The target is methylated-DNA--[protein]-cysteine S-methyltransferase from Alcaligenaceae.

Target sequence (residues cited without a prefix): MAIFLRTRDELAEYFDGTRQMFSVPLLLEGSAFQKKVWRALLDIPYGEYVSYGDIAVAVGMQRKHARPVGTAVGQNPITIIVPCHRVLAGSGRLNGYTGGLDRKLALLQREGFDLH

Starting antibody Fv (heavy chain H: and light chain L:, each numbered sequentially): VH: QVQLQQSDAELVKPGASVKISCKASGYNDTGYRYHWAKQKPEQGLEWIGYILPKYGTIKYNEKFKGKATLTADKSSSTAYMQLNSLTSEDSAVYFCKRGQRSHWGQGTTLTVSS VL: DIQMTQSPASLSVSVGETVTITCRASENIHRNLAWYQQKQGKSPQLLVYAASRLADGVPSRFSGSGSGTQYSLKINSLQSEDFGSYYCQHYDLLSWTFGGGTRLEIK

Computed backbone of the complex, before any changes:
């Protein structure tokens, strides 16, 4: 009960624009590699963004080996709170993923950053 | 709110190098970009580049490649900009800024005089 | 590279007047635009980001607007502390570009 109410309140504050960091505890279930990537996503600050290559470096890989990182980022089980929306291609482009791109754009716009 | 403290004004001779610092107070968060900008009188602001210390990512405005070198010391929350082969055209105030929405540092005046 | 054309370059106005400063981008910048105020000898101070969002602590007499290639900063009921220089800035994922600035002076 308490954790559900805390999570609802923090999300409401995020969407209201008054919260930039989440404090609720997270249970992330997946492969060891997936969890390493998702924990690296948690280090991306509100209003900042990084490339998939940056996340590759953060998990001990070379920048050029970003494809497995992109896959794990896309498998994020707790969107918004684990901020996969803050990861972009090195060019800064969004690819044409229907529905997913709309949400990603909306979250970035809320954080003060717009994309085309 | 993060405060950025830049190093003191410099008076140097042509051909020398200088290293300007930008220290973030109260934070050890390496996940933000540190941007640098140059301002000559009446020419406005000119972007030099950024460093993103957590990932070692650096980007330069092409005009400043070879002139400026950006580094950071994550343990001291300090970003640095080195300017090489100084000429009078490098005389300006230089500012740092952390992320898009934070305050600028107070600026560092560089005077290159023979 | 994106070019930002800011106008006017200077403006003499009286306290209490309403001022509009404009910025034109060489291509669509998708509202990734900030406005800064700079007093003589001081660092720039953020007024507006994302074209229309006021930064914390900025008085409501300041407002930003625009989309595409055309953007404006409006200052209603100008106050004596509002005199100084103003800059627009495009920001994107890779680079920043500043406008040439507008000097706002007491008439």
């Amino acid at each position: 009960m308490a954790i559900f109410l805390r999570t609802r309140d923090e999300l409401a504050e995020y969407f209201d624009g008054t919260r930039q960091m989440f404090s609720v505890p997270l249970l992330l279930e997946g492969s060891a590699f997936q969890k390493k990537v998702w924990r690296a996503l948690l280090d991306i600050p509100y209003g900042e963004y990084v490339s998939y290559g940056d996340i590759a470096v953060a998990v001990g890989m070379q920048r050029k080996h970003a494809r497995p990182v992109g896959t794990a980022v896309g498998q994020n089980p707790i969107t918004i709170i684990v901020p996969c929306h803050r990861v972009l291609a090195g060019s800064g482009r969004l690819n044409g993923y229907t529905g997913g791109l709309d949400r990603k754009l909306a979250l970035l716009q809320r954080e003060g950053f717009d994309l085309h | 709110q993060v405060q950025l403290q830049q190093s003191d004004a410099e008076l140097v001779k042509p051909g020398a190098s200088v290293k300007i610092s930008c220290k973030a107070s109260g934070y050890n968060d390496t996940g933000y970009r540190y941007h640098w900008a140059k301002q000559k009188p009446e020419q406005g602001l000119e972007w030099i580049g950024y460093i993103l210390p957590k990932y070692g990512t650096i980007k330069y405005n092409e005009k400043f490649k070879g002139k400026a070198t950006l580094t950071a010391d994550k343990s001291s929350s300090t970003a640095y900009m080195q300017l090489n082969s100084l000429t009078s055209e490098d005389s300006a105030v230089y500012f740092c800024k952390r992320g898009q929405r934070s305050h600028w540092g107070q600026g560092t005046t560089l005077t290159v005089s023979s | 590279d994106i070019q930002m054309t800011q106008s006017p370059a200077s403006l003499s106005v009286s306290v209490g007047e309403t001022v509009t400063i404009t910025c034109r981008a060489s291509e669509n910048i998708h509202r990734n635009l900030a406005w800064y105020q700079q007093k003589q000898g001081k660092s720039p101070q953020l007024l507006v980001y994302a074209a229309s969002r006021l930064a914390d602590g900025v008085p409501s007499r300041f407002s930003g607007s625009g989309s595409g290639t055309q953007y404006s900063l409006k200052i209603n009921s100008l106050q004596s502390e509002d005199f100084g220089s103003y800059y627009c800035q495009h920001y994107d994922l890779l680079s920043w570009t500043f406008g040439g600035g507008t000097r706002l002076e007491i008439k």

All structures and effects on binding here are computed predictions, not measurements.

Design 1 makes H:Y32E, L:N32T and L:L93I in the starting Fv and is predicted to destabilize the complex strongly. The tyrosine that lies against P45 and E48 becomes a negative charge beside E48, where repulsion is likely. L:T32 touches F113 but lacks the asparagine's hydrogen bond to the D114 backbone, and L:I93 keeps Y49 while losing L88 and G92. The binder shifts, and H:R33 loses its backbone hydrogen bond to E48.

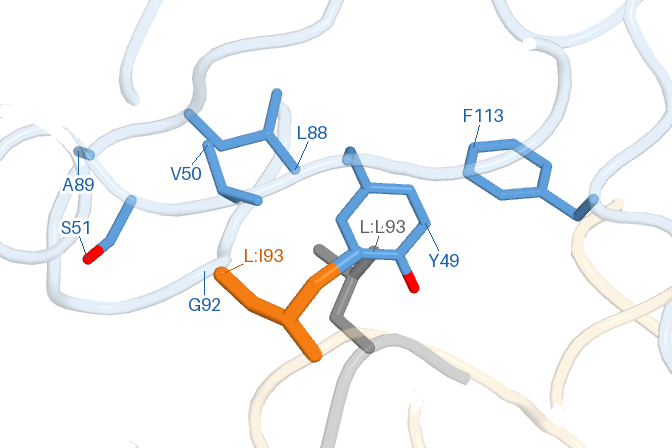
L:L93I is shown near Y49, L88 and G92, with the old side chain gray, the new one orange and target residues blue. Here and below, any dashes link polar atoms that lie close in one sampled model; the description keeps to bonds found in a majority of the models.

Design 2 combines H:Y32N, L:D92F and L:L93I, with a large predicted destabilization relative to the start. H:N32 reaches P45 but not E48, and H:R33 again loosens its hold on E48. L:F92 gains contact with L115, while L:I93 loses its backbone hydrogen bond to Y49 and only grazes the target.

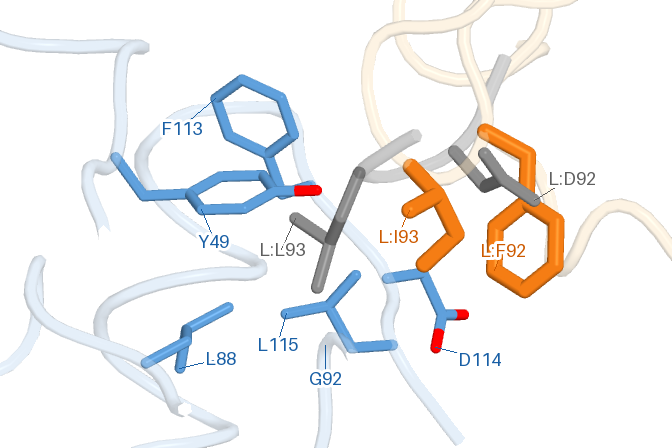
L:L93I and L:D92F are shown with Y49, L88, G92 and L115.

In design 3, H:R33M, L:A50T and L:R53Q are predicted to destabilize the complex greatly. No reliable pose emerges, so only the old contacts offer clues. H:R33 forms a salt bridge with E48, which methionine cannot make. L:A50 rests on G112, and L:R53 hydrogen-bonds to the backbone of Q109 and R110. Any of these mutations could be responsible.

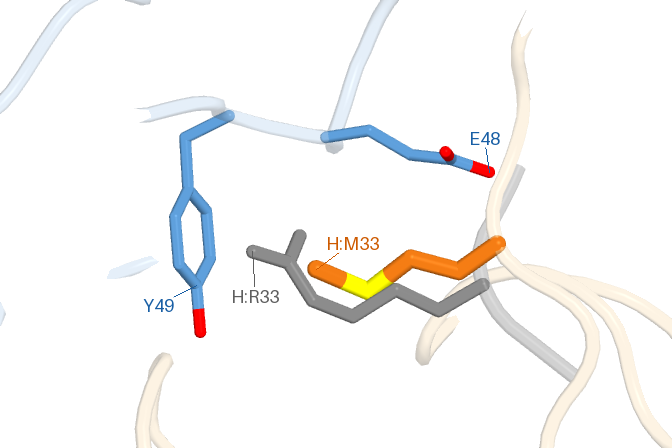
H:R33M is shown beside E48 and Y49.

Design 4 introduces H:R101F, L:H30K and L:L94E, which are predicted to stabilize the complex and are all carried forward in the new running best. Where the arginine hardly meets the target, H:F101 lies against G47, G112 and F113. Glycines leave the backbone exposed, which plausibly suits a flat ring. L:K30 keeps the H116 contact and adds the acidic D114, and L:E94 settles against S91. H:T57 loses its hydrogen bond to R63. The gain cannot be assigned to any one mutation.

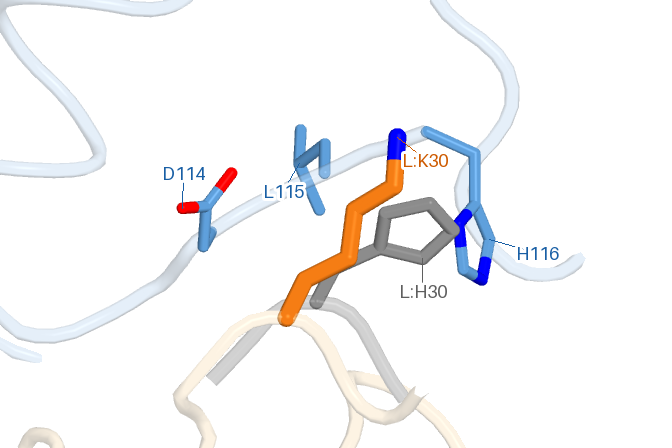
L:H30K is shown with D114, L115 and H116.

Design 5 changes only L:E94N and is predicted to destabilize the complex strongly compared with the running best. The glutamate touches S91, and the variant cannot be placed with confidence. That modest contact does not explain so large an effect.

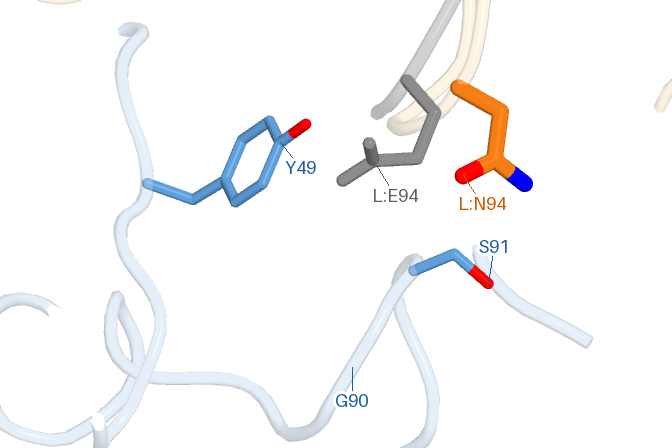
L:E94N is overlaid on the earlier pose, near Y49, G90 and S91.

For design 6, with H:R33W, H:L52I and H:T57I, the prediction is a much less stable complex. Its pose is uncertain. Tryptophan cannot replace the salt bridge to E48, and isoleucine lacks the hydroxyl with which H:T57 can bond to D54. These polar losses are plausible causes, although the change at H:L52, which only brushes Y49, V50 and D54, may also contribute.

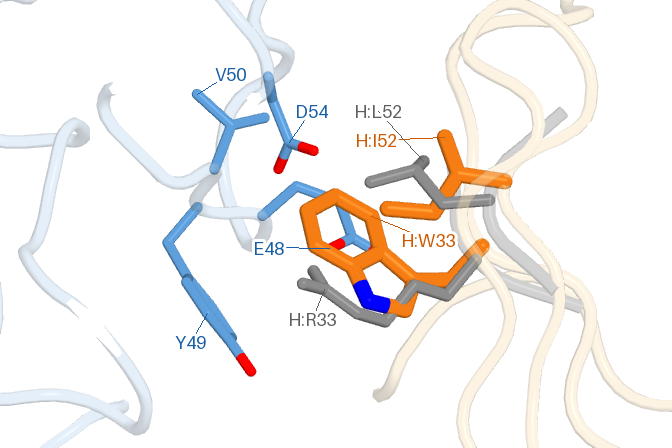
H:R33W and H:L52I are overlaid on the earlier pose, with E48, Y49, V50 and D54.

Design 7 carries H:F101N, L:Y91L and L:L93W and is predicted to leave stability about unchanged, so design 4 remains the running best. H:N101 trades ring packing for a hydrogen bond to the E111 backbone, and L:L91 gives up the tyrosine's contacts with G112 and F113. L:W93 spreads over Y49, L88, S91, G92 and L115 but drops the backbone bond to Y49. As the binder shifts, H:T57 regains R63 and L:R53 leaves R110. Gains and losses seem to cancel.

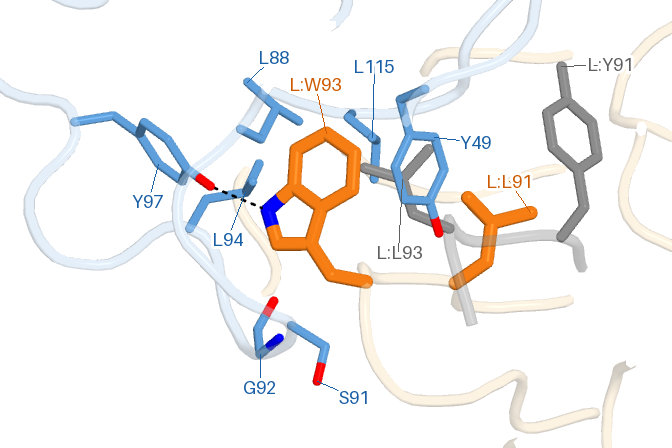
L:L93W and L:Y91L are shown with Y49, L88, S91, G92 and L115.

Design 8, with H:G31Y, H:R33K and H:F101Y, is predicted to destabilize the complex. Locally the mutations look reasonable: H:Y31 covers D43 and P45, H:K33 retains the E48 salt bridge, and H:Y101 exchanges the F113 contact for hydrogen bonds to the backbone of E111 and G112. The cost may lie elsewhere, as H:K54 loses its salt bridge with D43 and L:L93 its backbone bond to Y49.

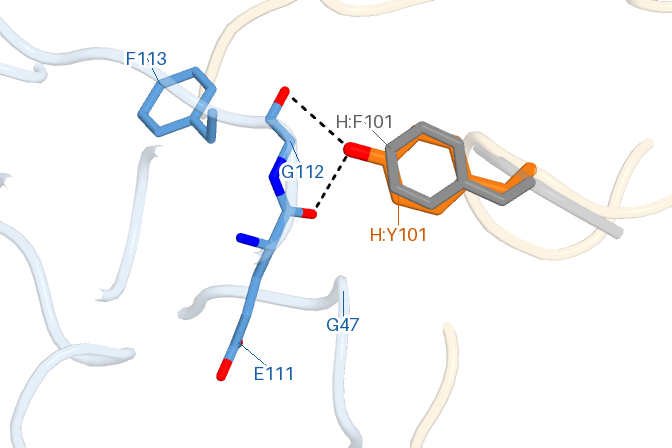
H:F101Y is shown among G47, E111, G112 and F113.

Design 9 makes the single mutation H:G31S, is predicted to stabilize the complex, and becomes the running best. Glycine scarcely reaches P45 and E48, whereas serine rests on P45 and hydrogen-bonds to the D43 backbone. Nearby, H:N28 gains its own bond to that backbone and H:Y27 meets M21. A small polar side chain thus appears to seat this whole stretch of CDR-H1.

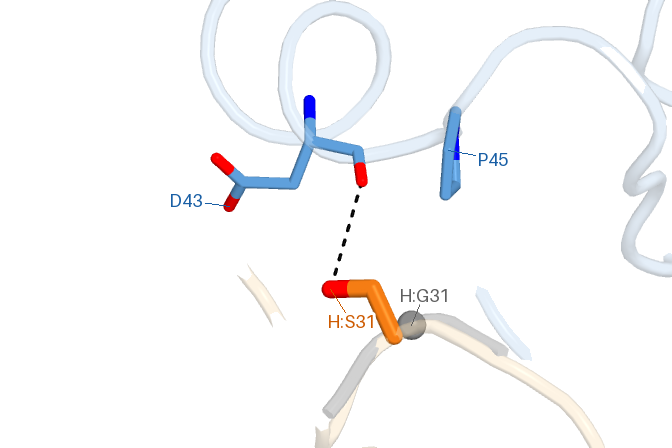
H:G31S is shown next to D43 and P45.

In design 10, H:S31H, L:N32L and L:Y91T together are predicted to destabilize the complex. Each gives up a hydrogen bond to the target backbone, at D43, D114 and G112 respectively, and offers only packing in return. The binder moves, bringing L:L32 against the target's L94, L105 and F113 and pairing L:E27 with R93. These additions apparently fail to cover the losses, which include the H:Y27 and H:N28 contacts.

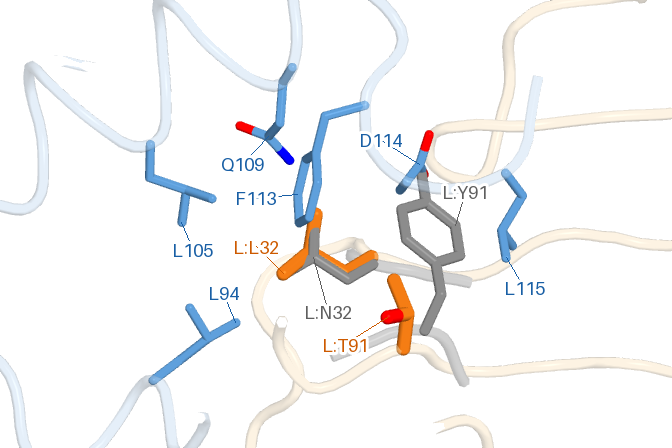
L:N32L and L:Y91T are shown near the target's L94, L105, F113 and D114, with the old binder overlaid on the new pose.

Design 11 brings H:R33N, L:K30L and L:E94D, and a large destabilization is predicted. H:N33 still hydrogen-bonds to E48 but loses the salt bridge and the bond to the Y49 backbone. L:L30 lies along D114, L115 and H116 without the lysine's bond to the H116 backbone, and L:D94 makes no lasting contact. H:Y27 and H:N28 also disengage. The lost charge pair is a likely contributor, though it is not tested alone.

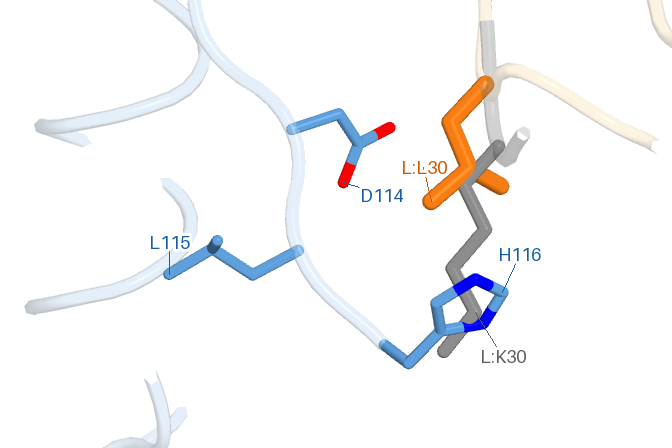
L:K30L is shown alongside D114, L115 and H116.

H:Y27L, H:Y32L and L:L93T make up design 12, which is predicted to destabilize the complex severely. H:L27 no longer reaches M21, and the smaller L:T93 keeps Y49 and G92 but loses the hydrophobic L88, F113 and L115. H:L32 still touches P45 and E48, yet H:R33 loses its backbone bond to E48. That loss accompanies every replacement of H:Y32, suggesting that the ring positions its neighbor, although L:L93 changes in each of those designs too.

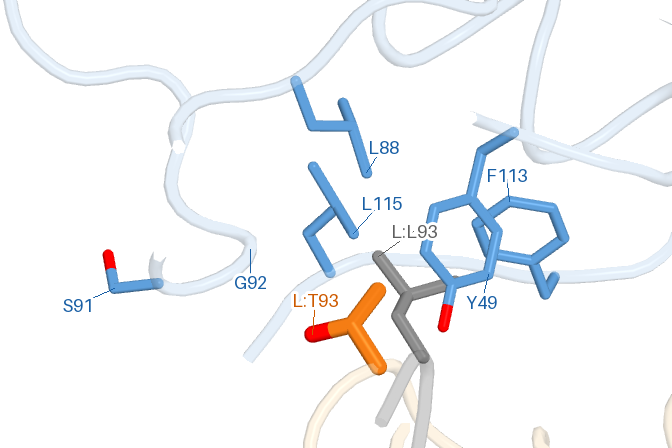
L:L93T is shown with Y49, L88, G92, F113 and L115.

Design 13 contains H:Y55H, L:K30S and L:N32I and is predicted to be far less stable in complex than the running best. No dependable pose is found. Beforehand, H:Y55 covers V50, D54 and A58, while L:K30 and L:N32 bond to the backbone of H116 and D114. A smaller ring and a weaker hold on the target's C-terminal end could both matter.

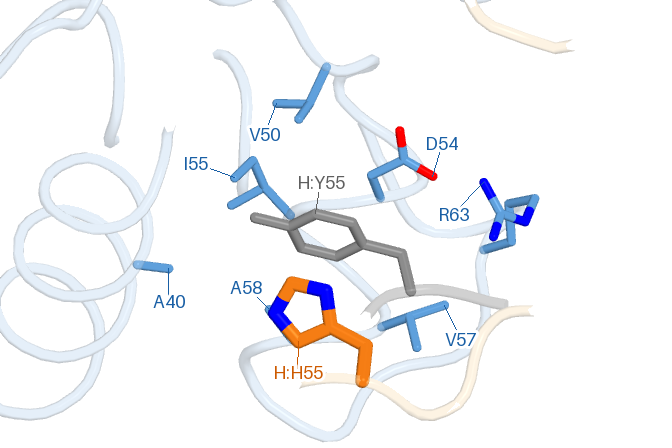
H:Y55H is shown with V50, D54, A58 and R63.

With H:S31R, H:Y50D and H:L52F, design 14 is predicted to destabilize the complex. H:R31 touches D43 and P45 without the serine's hydrogen bond, and the H:Y27 and H:N28 contacts disappear. H:F52 gains V50 while H:Y55 loses A58. Neither H:Y50 nor H:D50 contacts the target consistently, so any effect there is probably indirect.

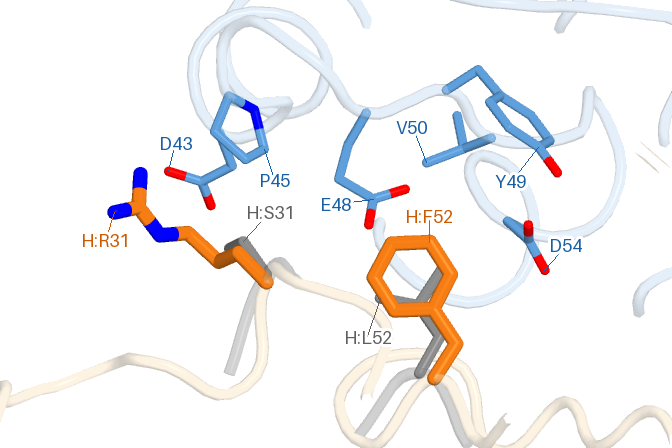
H:S31R and H:L52F are shown with D43, P45 and V50.

Design 15 makes H:P53M, H:K54R and H:Q100Y, which are predicted to stabilize the complex, and it replaces design 9 as the running best. H:Y100 lies against E48 and F113, where glutamine has no persistent contact. H:R54 preserves the salt bridge with D43, and H:M53, like the proline, stays off the target. The new aromatic packing is the most visible explanation, but no design isolates it.

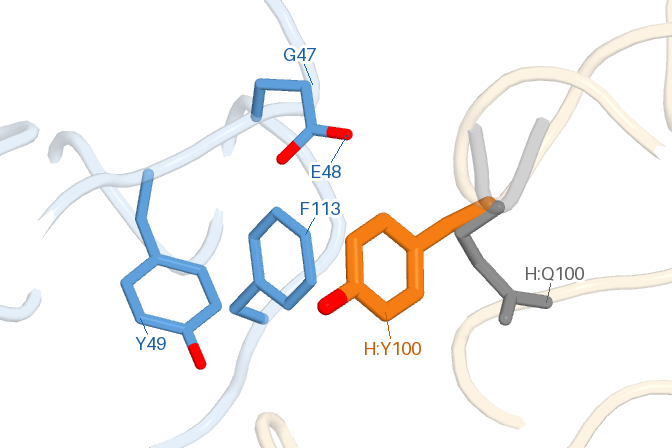
H:Q100Y is shown with G47, E48, Y49 and F113.

Design 15 is the best overall and is predicted to form a far more stable complex than the start. It carries H:G31S, H:P53M, H:K54R, H:Q100Y, H:R101F, L:H30K and L:L94E.

Final sequence: VH: QVQLQQSDAELVKPGASVKISCKASGYNDTSYRYHWAKQKPEQGLEWIGYILMRYGTIKYNEKFKGKATLTADKSSSTAYMQLNSLTSEDSAVYFCKRGYFSHWGQGTTLTVSS VL: DIQMTQSPASLSVSVGETVTITCRASENIKRNLAWYQQKQGKSPQLLVYAASRLADGVPSRFSGSGSGTQYSLKINSLQSEDFGSYYCQHYDLESWTFGGGTRLEIK

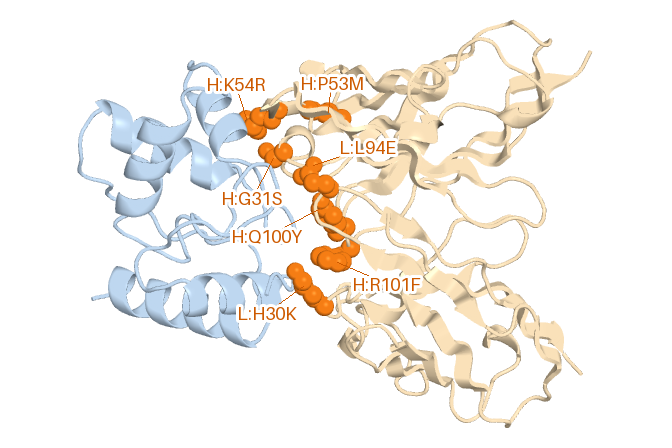
The whole final complex is shown with the target pale blue, the binder pale orange and the side chains that differ from the start as orange spheres.

The predictions favor a binder that holds both the D43–V50 loop and the Q109–H116 stretch, often through the target's backbone. At the loop, they favor a small hydrogen-bonding serine at H:31, tyrosine at H:32, and positive side chains at H:33 and H:54 facing E48 and D43. H:Y55 and H:T57 extend this grip to D54 and R63. On the C-terminal side, they favor aromatic rings at H:100 and H:101 around F113, with hydrogen-bond donors at L:32, L:53 and L:91. Leucine at L:93 spans Y49, L88 and L115, and glutamate at L:94 is preferred to asparagine for reasons that remain unclear.

The predictions disfavor designs that put an acid beside E48, remove the charge at H:33, place a bulky residue at H:31, use a β-branched residue at L:93, or trade bonds to the target backbone for packing alone. Only H:G31S and L:E94N are tested singly, so the other preferences are inferred from contacts and combined mutations.